# Editing a minibinder against a radical SAM protein from Acidobacteriota

Target sequence: MVVRAFRSGDHPVAAHLVVTRRCNLSCSYCNEFDTFSRPVPFEDLERRVDRLAQMGTAIITLSGGEPLLHPELDRLVRAIRQRGILATLLTNGTLLTAERIETLNRAGLDQLQISIDQVKPDTNSRKCLQVLDRKLRLLAEYAEFDVNINTVLGGPLGQAEDALTIARRAKSMGFSGTVGLIHDGTGKAIALSARQRQVQKSIIALNKPFYSFARYDRFQENLAEGKPNDWHCRAGSRYLYVCEDGRVHLCSQQRGYPAIPLDRYGKQEFLREYRSRKPCSPYCTISCVHKVAALDKFRESPVEALLDLSEAYGQSRSLENLPLPVRVMTWMFLTGKPRRLFAKAAIRVFGADAPGA

Starting binder sequence: DDFDFDLDFLDDDEDSDDLRKYLKRIFIKQLILLLLMNIDYARKNSDKPFNEKELIKQLIQLVIIYIGMVEYLIREYKK

The predicted pose of the binder on its target:
């Protein structure tokens, strides 16, 4: 499934699937929950998973209000995995127990993400380290899936030092970590102070992999400085947001459009949104869509993507800054003199199976 | 390496072309060399206790990128 995302752009990569609008929290900033909707019936969710599988989707992210309130969540995770799709879960974490974690293990969950806003609770958020630390210890002991702790910077939530404290705690438990920017009610990030930017860099450095083939942290650097990004948002095509009623929306911040039933979301709708330019994109904070765009840039223009990446490894924009393994692959396939010979060989070996441009 | 075994599908193609089989083995050997280079790079550039889970994730990413670059190369040549 992930390999297919690199081969072509004619199918979704990631889908966000809302399983319930109910939540056990009422965070002041959240627009994703209600107090009256019933959980989506499993049979409806299974049909939506089947449709997403037919479309070639690689990753389904389960969300809502609080997905752990869905009575058949483990059954849904299993259904996703049985279709060869990666299953991820966004949760506030407050309902986790050792038993629930082991149930998710048996269902085959691939990743769980918790966003932690601050160290101590306040009137805006109960998503804090003080409340969640016991749950993190249970995850460290029992989880067989990847655990990601997303910290936040900006806006009225928490202090910058809190984000660093949370990130260090997560790392000490063996979790992966990310940092998010809080957006206003219109989805725009507010520029960070110099201190907040220093903390952001520290958190990114704490969680940096050995090396990478893509650089999607660049968009956060621009947003942290209050600068726009020039990128192609492919929400509605490479990324799908499926609401509780089974309709497709562009994303969580642009709900209401196109609002087309998933069963009727076909090639025309995909191509329209693949090609469209979105006016919200310059200041967009949604990491999932930025990640898909980074993958598409690498697939379409790998030398330019690697030049963007090279700035993370040196003072200049140069392929020579790249780690040795990345440089070798770049030379072999993209820039080296014998690349045409490799192309002829690849076509001879793989040509019948290779997709067109 | 289980990956090498999965990539050897010469019999499925039914082609008796010895050149094609030879070239496929060269691509497999290139991938193995890159995997070994990545392990060496990770050992030399890690200041922390070796994290085998993170290394395995990185090696899987390398395989995916290798396949993607081969596919890109084919697309560009067909233009």
């Amino acid at each position: 499934m992930v390999v297919r995302a690199f081969r072509s752009g004619d199918h979704p990569v990631a889908a966000h699937l809302v399983v319930t609008r109910r939540c056990n929290l009422s965070c002041s900033y959240c627009n994703e929950f209600d107090t009256f909707s019933r959980p989506v019936p499993f049979e409806d969710l299974e049909r939506r998973v089947d449709r997403l599988a037919q479309m070639g989707t690689a990753i389904i992210t389960l969300s809502g209000g609080e997905p752990l309130l869905h009575p058949e969540l483990d059954r849904l995770v299993r259904a996703i995995r049985q279709r060869g799709i990666l299953a991820t879960l966004l949760t506030n974490g407050t309902l986790l127990t050792a038993e629930r974690i082991e149930t998710l293990n048996r269902a085959g969950l691939d990743q769980l993400q918790i966003s932690i806003d601050q160290v101590k609770p306040d009137t805006n958020s109960r998503k804090c380290l003080q409340v969640l630390d016991r749950k993190l210890r249970l995850l460290a002991e029992y989880a067989e899936f990847d655990v990601n702790i997303n910290t936040v910077l900006g806006g009225p939530l928490g202090q910058a030092e809190d984000a660093l404290t949370i990130a260090r705690r997560a790392k000490s438990m063996g979790f992966s970590g990310t940092v998010g920017l809080i957006h206003d009610g219109t989805g725009k990030a507010i520029a960070l102070s110099a201190r907040q930017r220093q903390v952001q860099k520290s958190i990114i450095a704490l969680n940096k992999p050995f090396y990478s083939f893509a650089r999607y942290d660049r968009f956060q650097e621009n947003l942290a400085e209050g600068k726009p990004n020039d990128w192609h948002c492919r929400a509605g095509s490479r990324y799908l947001y499926v609401c509780e009623d089974g309709r497709v929306h562009l994303c969580s911040q642009q709900r209401g459009y196109p609002a087309i039933p998933l069963d009727r979301y076909g090639k025309q709708e995909f191509l329209r949104e693949y090609r469209s330019r979105k006016p919200c994109s310059p200041y967009c904070t949604i990491s999932c869509v930025h990640k898909v765009a980074a993958l598409d840039k690498f697939r379409e223009s790998p030398v330019e993507a690697l030049l963007d990446l090279s700035e993370a490894y040196g003072q200049s924009r140069s392929l020579e800054n790249l780690p040795l393994p990345v440089r070798v692959m770049t030379w072999m396939f993209l820039t080296g003199k014998p690349r045409r010979l490799f192309a002829k060989a690849a076509i001879r070996v793989f040509g019948a199976d290779a997709p067109g441009a | 390496d289980d990956f090498d075994f999965d990539l050897d599908f010469l019999d499925d193609d039914e082609d008796s072309d010895d050149l094609r089989k030879y070239l496929k083995r060269i691509f497999i050997k290139q991938l193995i060399l890159l995997l070994l280079m990545n392990i060496d790079y990770a050992r030399k550039n890690s200041d922390k206790p070796f994290n085998e889970k993170e290394l395995i994730k990185q090696l899987i990413q390398l395989v995916i990128i290798y396949i993607g670059m081969v596919e890109y190369l084919i697309r560009e040549y067909k233009k």

All structures and binding outcomes here are computed predictions, with no experimental measurement behind them.

## Round 1: F27I, L34M and V70I

With F27→I, L34→M and V70→I, the binder is predicted to bind about as readily as before, so the starting design stays. In the binder's first helix, position 27 trades target A345, A346 and F350 for V349, while position 34 keeps target M329 but loses V328. In the second helix, position 70 keeps target F333 but loses F350. All remain hydrophobic, which may explain why the rearrangement is tolerated.

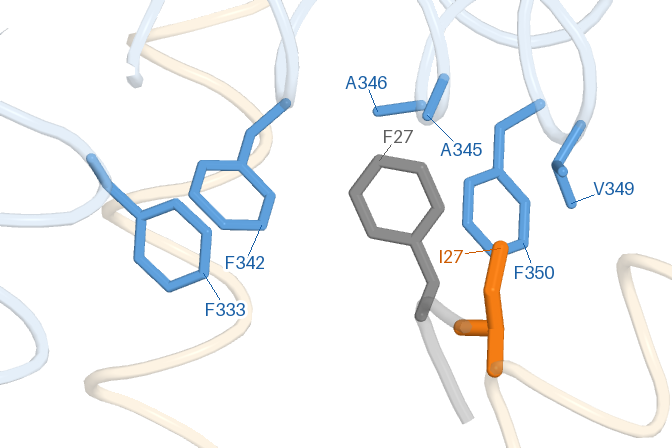
F27→I near target A345, A346, V349 and F350, with the old side chain gray, the new one orange and target residues blue. Each close-up shows one of several predicted models, with close polar atoms joined by dashes; the text counts only contacts that most of the models share.

## Round 2: A42I

The A42→I variant is predicted to bind more strongly than the best design so far, and is carried forward. This first-helix position packs against target F210 both before and after, but the larger isoleucine plausibly covers the aromatic ring better. Elsewhere, binder Q58 gains a hydrogen bond to the backbone of target F210, and binder I67 reaches target V2.

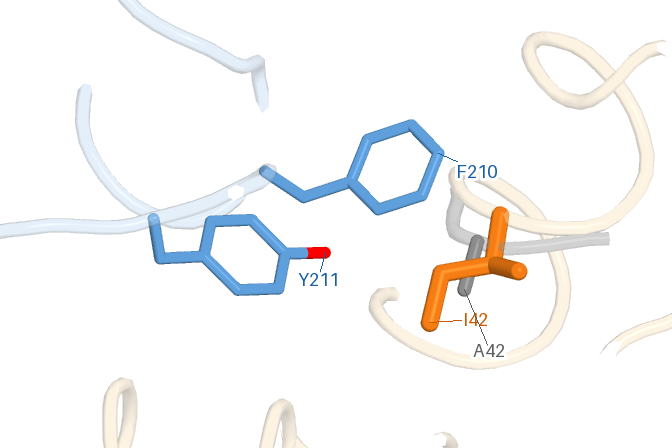
A42→I beside target F210 and Y211.

## Round 3: F50R, E71A and L73D

The complex carrying F50→R, E71→A and L73→D is modelled as less tight than the best design so far, and the edits are dropped. Binder loop residue F50 rests on target F210, whereas arginine finds no lasting partner. Alanine at 71 touches target P355 but gives up packing on F6 and R7, along with the salt bridge to R7. Aspartate at 73 loses target F342 and puts a charge beside nonpolar F333 and A343. Any of these changes could contribute.

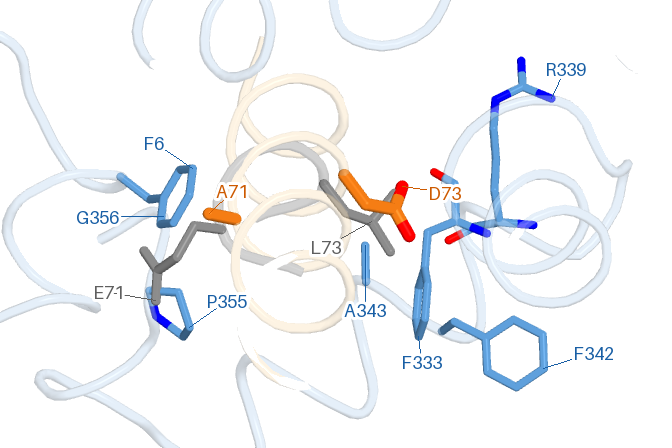
L73→D and E71→A with target F6, F333, R339, F342, A343 and P355.

## Round 4: L7I and E14Q

For L7→I with E14→Q, predicted binding holds roughly steady, and neither edit is kept. Both lie in the binder's N-terminal loop. Isoleucine loses the contact that leucine makes with target L341, while position 14 has no persistent target contact in either form. The L341 contact therefore appears dispensable in this setting.

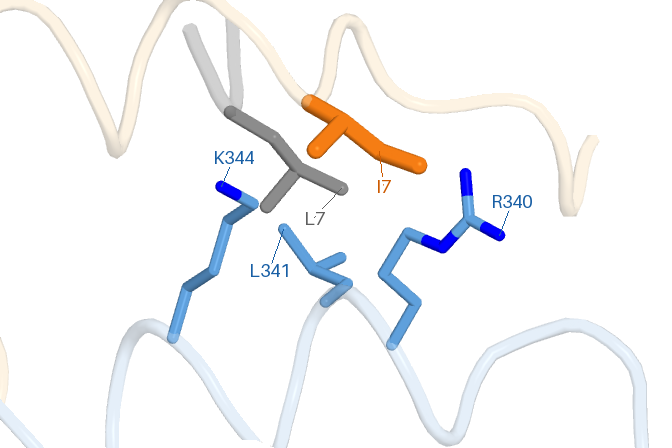
L7→I near target R340, L341 and K344.

## Round 5: Y72L

As far as predicted binding goes, Y72→L is severely detrimental, and it is rejected. The tyrosine, in the binder's second helix, packs against target P302 and L334. With leucine, no reliable bound arrangement emerges, so there are no new contacts to interpret. Since this edit stands alone, hydrophobicity is evidently not enough here; the reach and flat face of the aromatic ring probably matter.

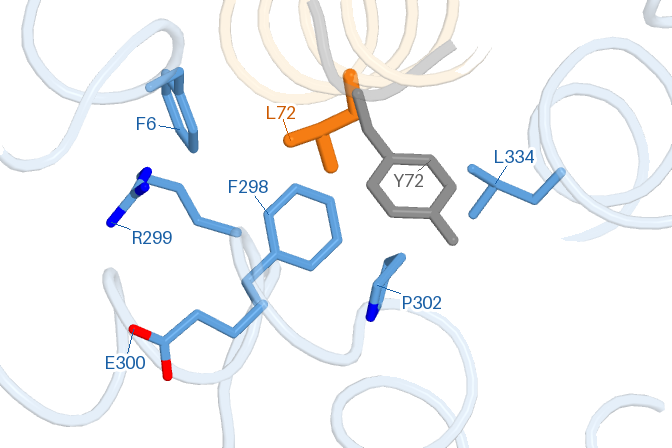
Y72→L near target F298, E300, P302 and L334.

## Round 6: L7W, L23K and Y77F

Given L7→W, L23→K and Y77→F, the binder is expected to bind less readily, and the variant is set aside. Tryptophan at 7 spreads from target L341 onto W331, P338 and F342, but there are losses elsewhere. Lysine at 23 abandons leucine's packing on target A345, R348 and V349, perhaps repelled by the arginine. Phenylalanine at 77 keeps target R340 and A343 and adds I347, but lacks the hydroxyl for tyrosine's hydrogen bond to R339. Binder N38 also loses its hold on target Y211.

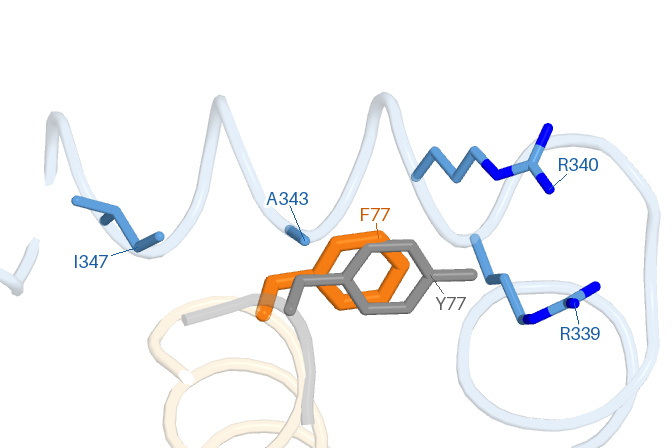
Y77→F with target R339, R340, A343 and I347.

## Round 7: Y72Q, I74L and K78Q

The variant with Y72→Q, I74→L and K78→Q is predicted to bind far less strongly than the best design so far, and is discarded. Beforehand, binder Y72 contacts target P302 and L334, binder I74 contacts target A346 and I347, and binder K78 also contacts I347. Afterwards, the binder cannot be placed with confidence. Loss of the tyrosine is a likely cause given round 5, although the other edits cannot be cleared.

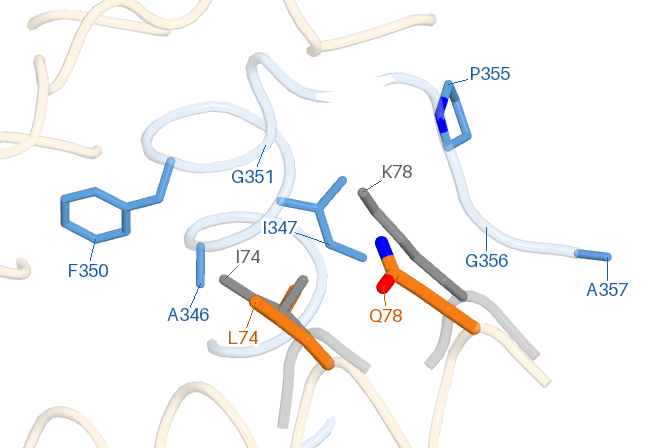
K78→Q and I74→L, with the variant laid onto the earlier design's pose, near target A346, I347, F350 and G351.

## Round 8: R20H and Y72K

The complex with R20→H and Y72→K is computed to be much weaker than the best design so far, so neither edit survives. Binder R20, in the first helix, hydrogen-bonds to the backbone of target V349, which the shorter histidine might not reach. Lysine at 72 would bring a flexible, charged chain to nonpolar target P302 and L334. The variant's position on the target is too uncertain to check either idea, but the result again fits a need for the ring at 72.

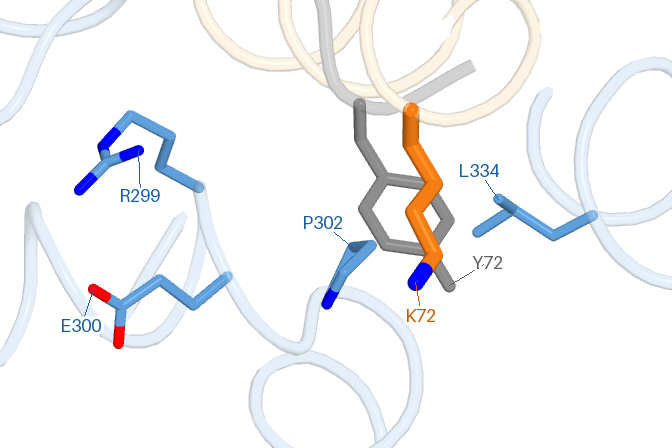
Y72→K near target R299, E300, P302 and L334.

## Round 9: I64V

The finding for I64→V is that predicted binding barely moves, and isoleucine is retained. The shorter valine, in the binder's second helix, loses target V2 but still packs against F6 and F213. A branched hydrophobic side chain against these aromatic rings seems sufficient.

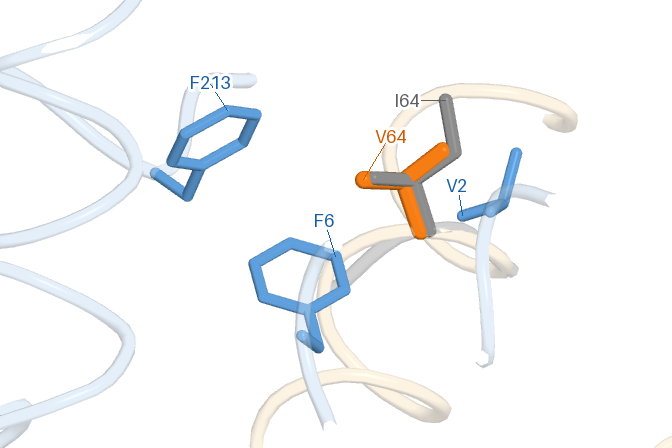
I64→V with target V2, F6 and F213.

## Round 10: Q61Y and E71D

In terms of predicted binding, Q61→Y with E71→D is about neutral, and the pair is not adopted. Binder position 61 shifts from target Y211 to F213. Aspartate at 71 preserves glutamate's salt bridge and packing with target R7 but no longer reaches F6. Binder I67 also loses target V2, and binder R75 its hydrogen bond to the F6 backbone. These changes may be individually minor or may offset one another.

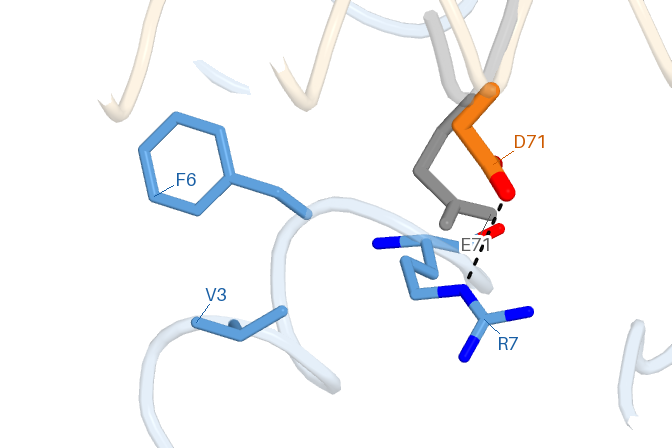
E71→D beside target V3, F6 and R7.

## Round 11: D13G, L34Y and E71F

With D13→G, L34→Y and E71→F, the binder is predicted to bind more readily, and this becomes the best design so far. Binder loop position 13 has no stable target contact before or after. Tyrosine at 34 extends from target M329 onto P325 and V326. Phenylalanine at 71 gives up the salt bridge and the contact with target F6, packing instead on V3, R7 and A354. Binder Q61 also gains a hydrogen bond to the backbone of target F213.

Broader aromatic packing is a plausible explanation, though no edit is isolated. The salt bridge to target R7 is apparently not essential.

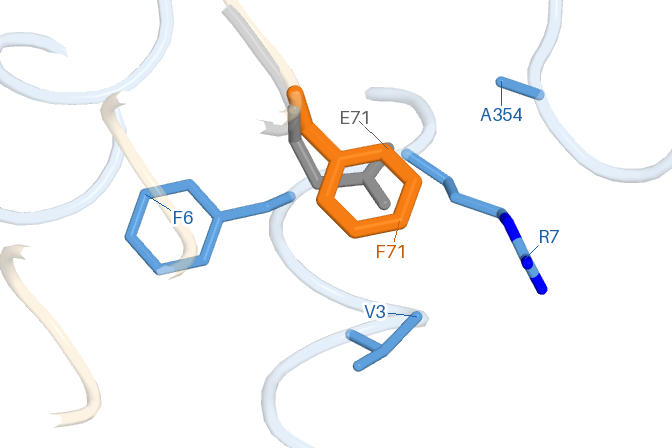
E71→F with target V3, F6, R7 and A354.

## Round 12: L10A

The L10→A variant is expected to bind less strongly than the best design so far, and leucine stays. In the binder's N-terminal loop, L10 packs on target K344 and its backbone hydrogen-bonds to target R348. Alanine merely grazes R348, and binder M69 also loses target L306. Although alanine has the same backbone atoms, the leucine side chain may be what holds the loop in position for that bond.

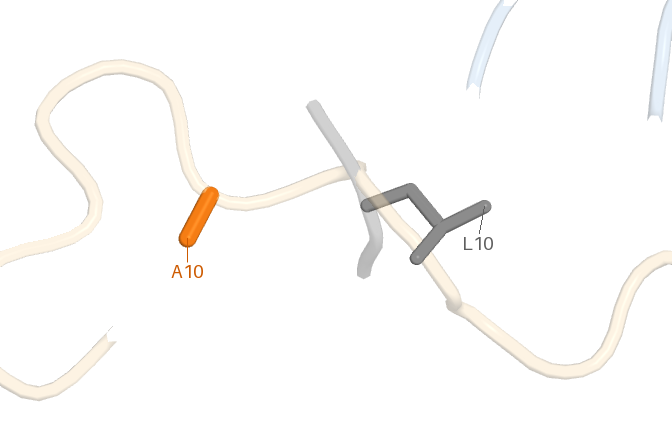
L10→A, with the old binder laid onto the new pose and no target residue close enough to be drawn.

## Round 13: L19Y, G68R and M69F

The complex bearing L19→Y, G68→R and M69→F is modelled as far less tight than the best design so far, and is rejected. Before the edits, binder L19 packs on target R348, and binder G68 lies just within reach of target F6 and F298. Binder M69 nestles among target L306, M329, T330, F333 and L334. The variant yields no dependable placement. Arginine may overcrowd the space at 68, or a rigid ring may fit poorly where methionine can flex, but the effects cannot be separated.

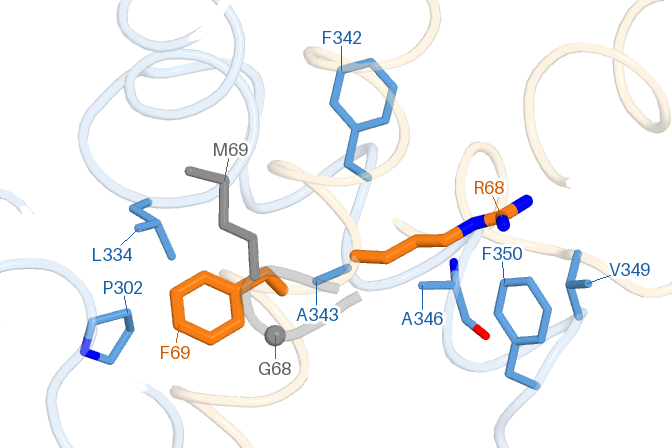
M69→F and G68→R, with the variant laid onto the earlier design's pose, near target P302, L334, F342 and F350.

## Round 14: Y41W and Q58E

For Y41→W with Q58→E, predicted binding improves, and both edits are carried forward. The larger tryptophan at 41 keeps target F210, P323 and P325 and adds L324. Glutamate at 58 preserves the hydrogen bonds to the backbone of target F210 and Y211, while extending its packing from F210 to P209 and Y211. Elsewhere, binder E54 gains a salt bridge to target K171, and the backbones of binder D12 and N38 gain hydrogen bonds to target R348 and Y211, respectively. Together, the edits seem to seat the binder more snugly against these target loops.

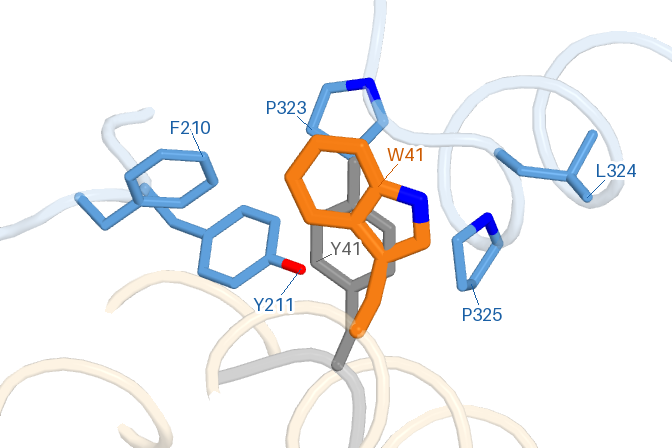
Y41→W with target F210, Y211, P323, L324 and P325.

## Round 15: L23M, E58V and I65L

As regards predicted binding, the combination of L23→M, E58→V and I65→L is highly detrimental, and it is discarded. Methionine at 23 retains target A345 and R348 but loses V349. Valine at 58 touches only target Y211, and its side chain cannot form glutamate's hydrogen bonds to the loop backbone. Leucine at 65 keeps target F213 and F298 and gains V326, which binder Y34 loses. The missing hydrogen bonds are a reasonable suspect, though valine is not tested alone.

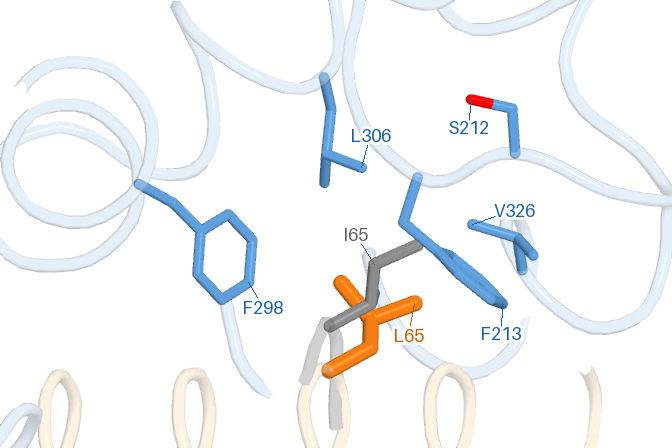
I65→L with target S212, F213, F298, L306 and V326.

## Round 16: I74V

With I74→V, the binder is predicted to bind much as before, and the edit is not kept. Valine still packs on target A346 and I347 but falls short of F350. Binder L10 also loses its backbone hydrogen bond to target R348, suggesting that this bond alone does not explain round 12.

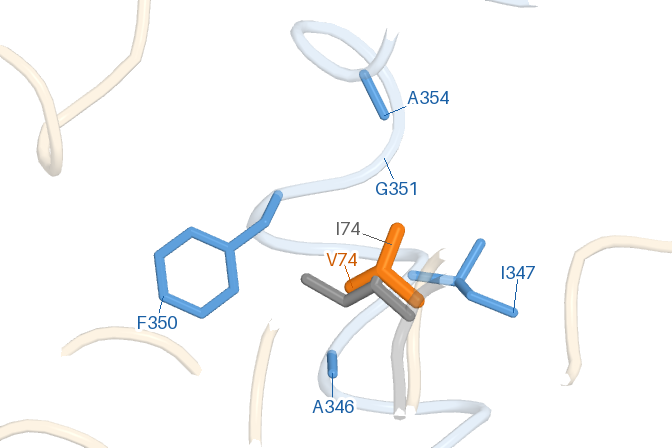
I74→V with target A346, I347 and F350.

## The best design and what the target favors

The best design overall comes from round 14 and combines D13→G, L34→Y, Y41→W, A42→I, Q58→E and E71→F. It is predicted to bind far better than the starting design, with a confidently modelled interface.

Final binder sequence: DDFDFDLDFLDDGEDSDDLRKYLKRIFIKQLILYLLMNIDWIRKNSDKPFNEKELIKELIQLVIIYIGMVFYLIREYKK

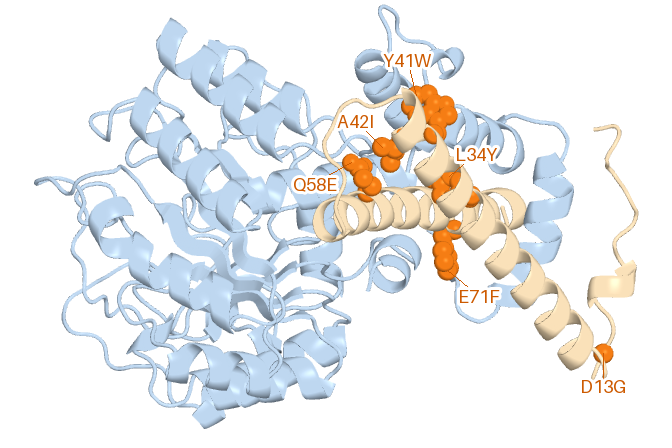
The whole final complex, with the target pale blue, the binder pale orange and side chains that differ from the start shown as orange spheres.

The predictions favor a broad hydrophobic interface. Binder F27, I65, M69, V70 and L73 cover a surface that includes target F213, F298, M329, F333, F342 and F350. The clearest requirement is binder Y72 against target P302 and L334, since every variant replacing it fares far worse. Single edits also support isoleucine over alanine at binder position 42, by target F210 and Y211, and leucine over alanine at binder position 10, by target K344. Binder positions 64 and 74 accept either isoleucine or valine.

Evidence from combined edits is less direct. It favors aromatic side chains at binder positions 34 and 41, around target P325, and at 71, by target V3 and R7. It also favors leucine at 23 and a hydrogen-bonding side chain at 58, such as glutamate, facing the backbone of target F210 and Y211. On the same tentative basis, the predictions argue against charges at the packed binder positions 23, 50 and 73, and against added bulk at 68 and 69.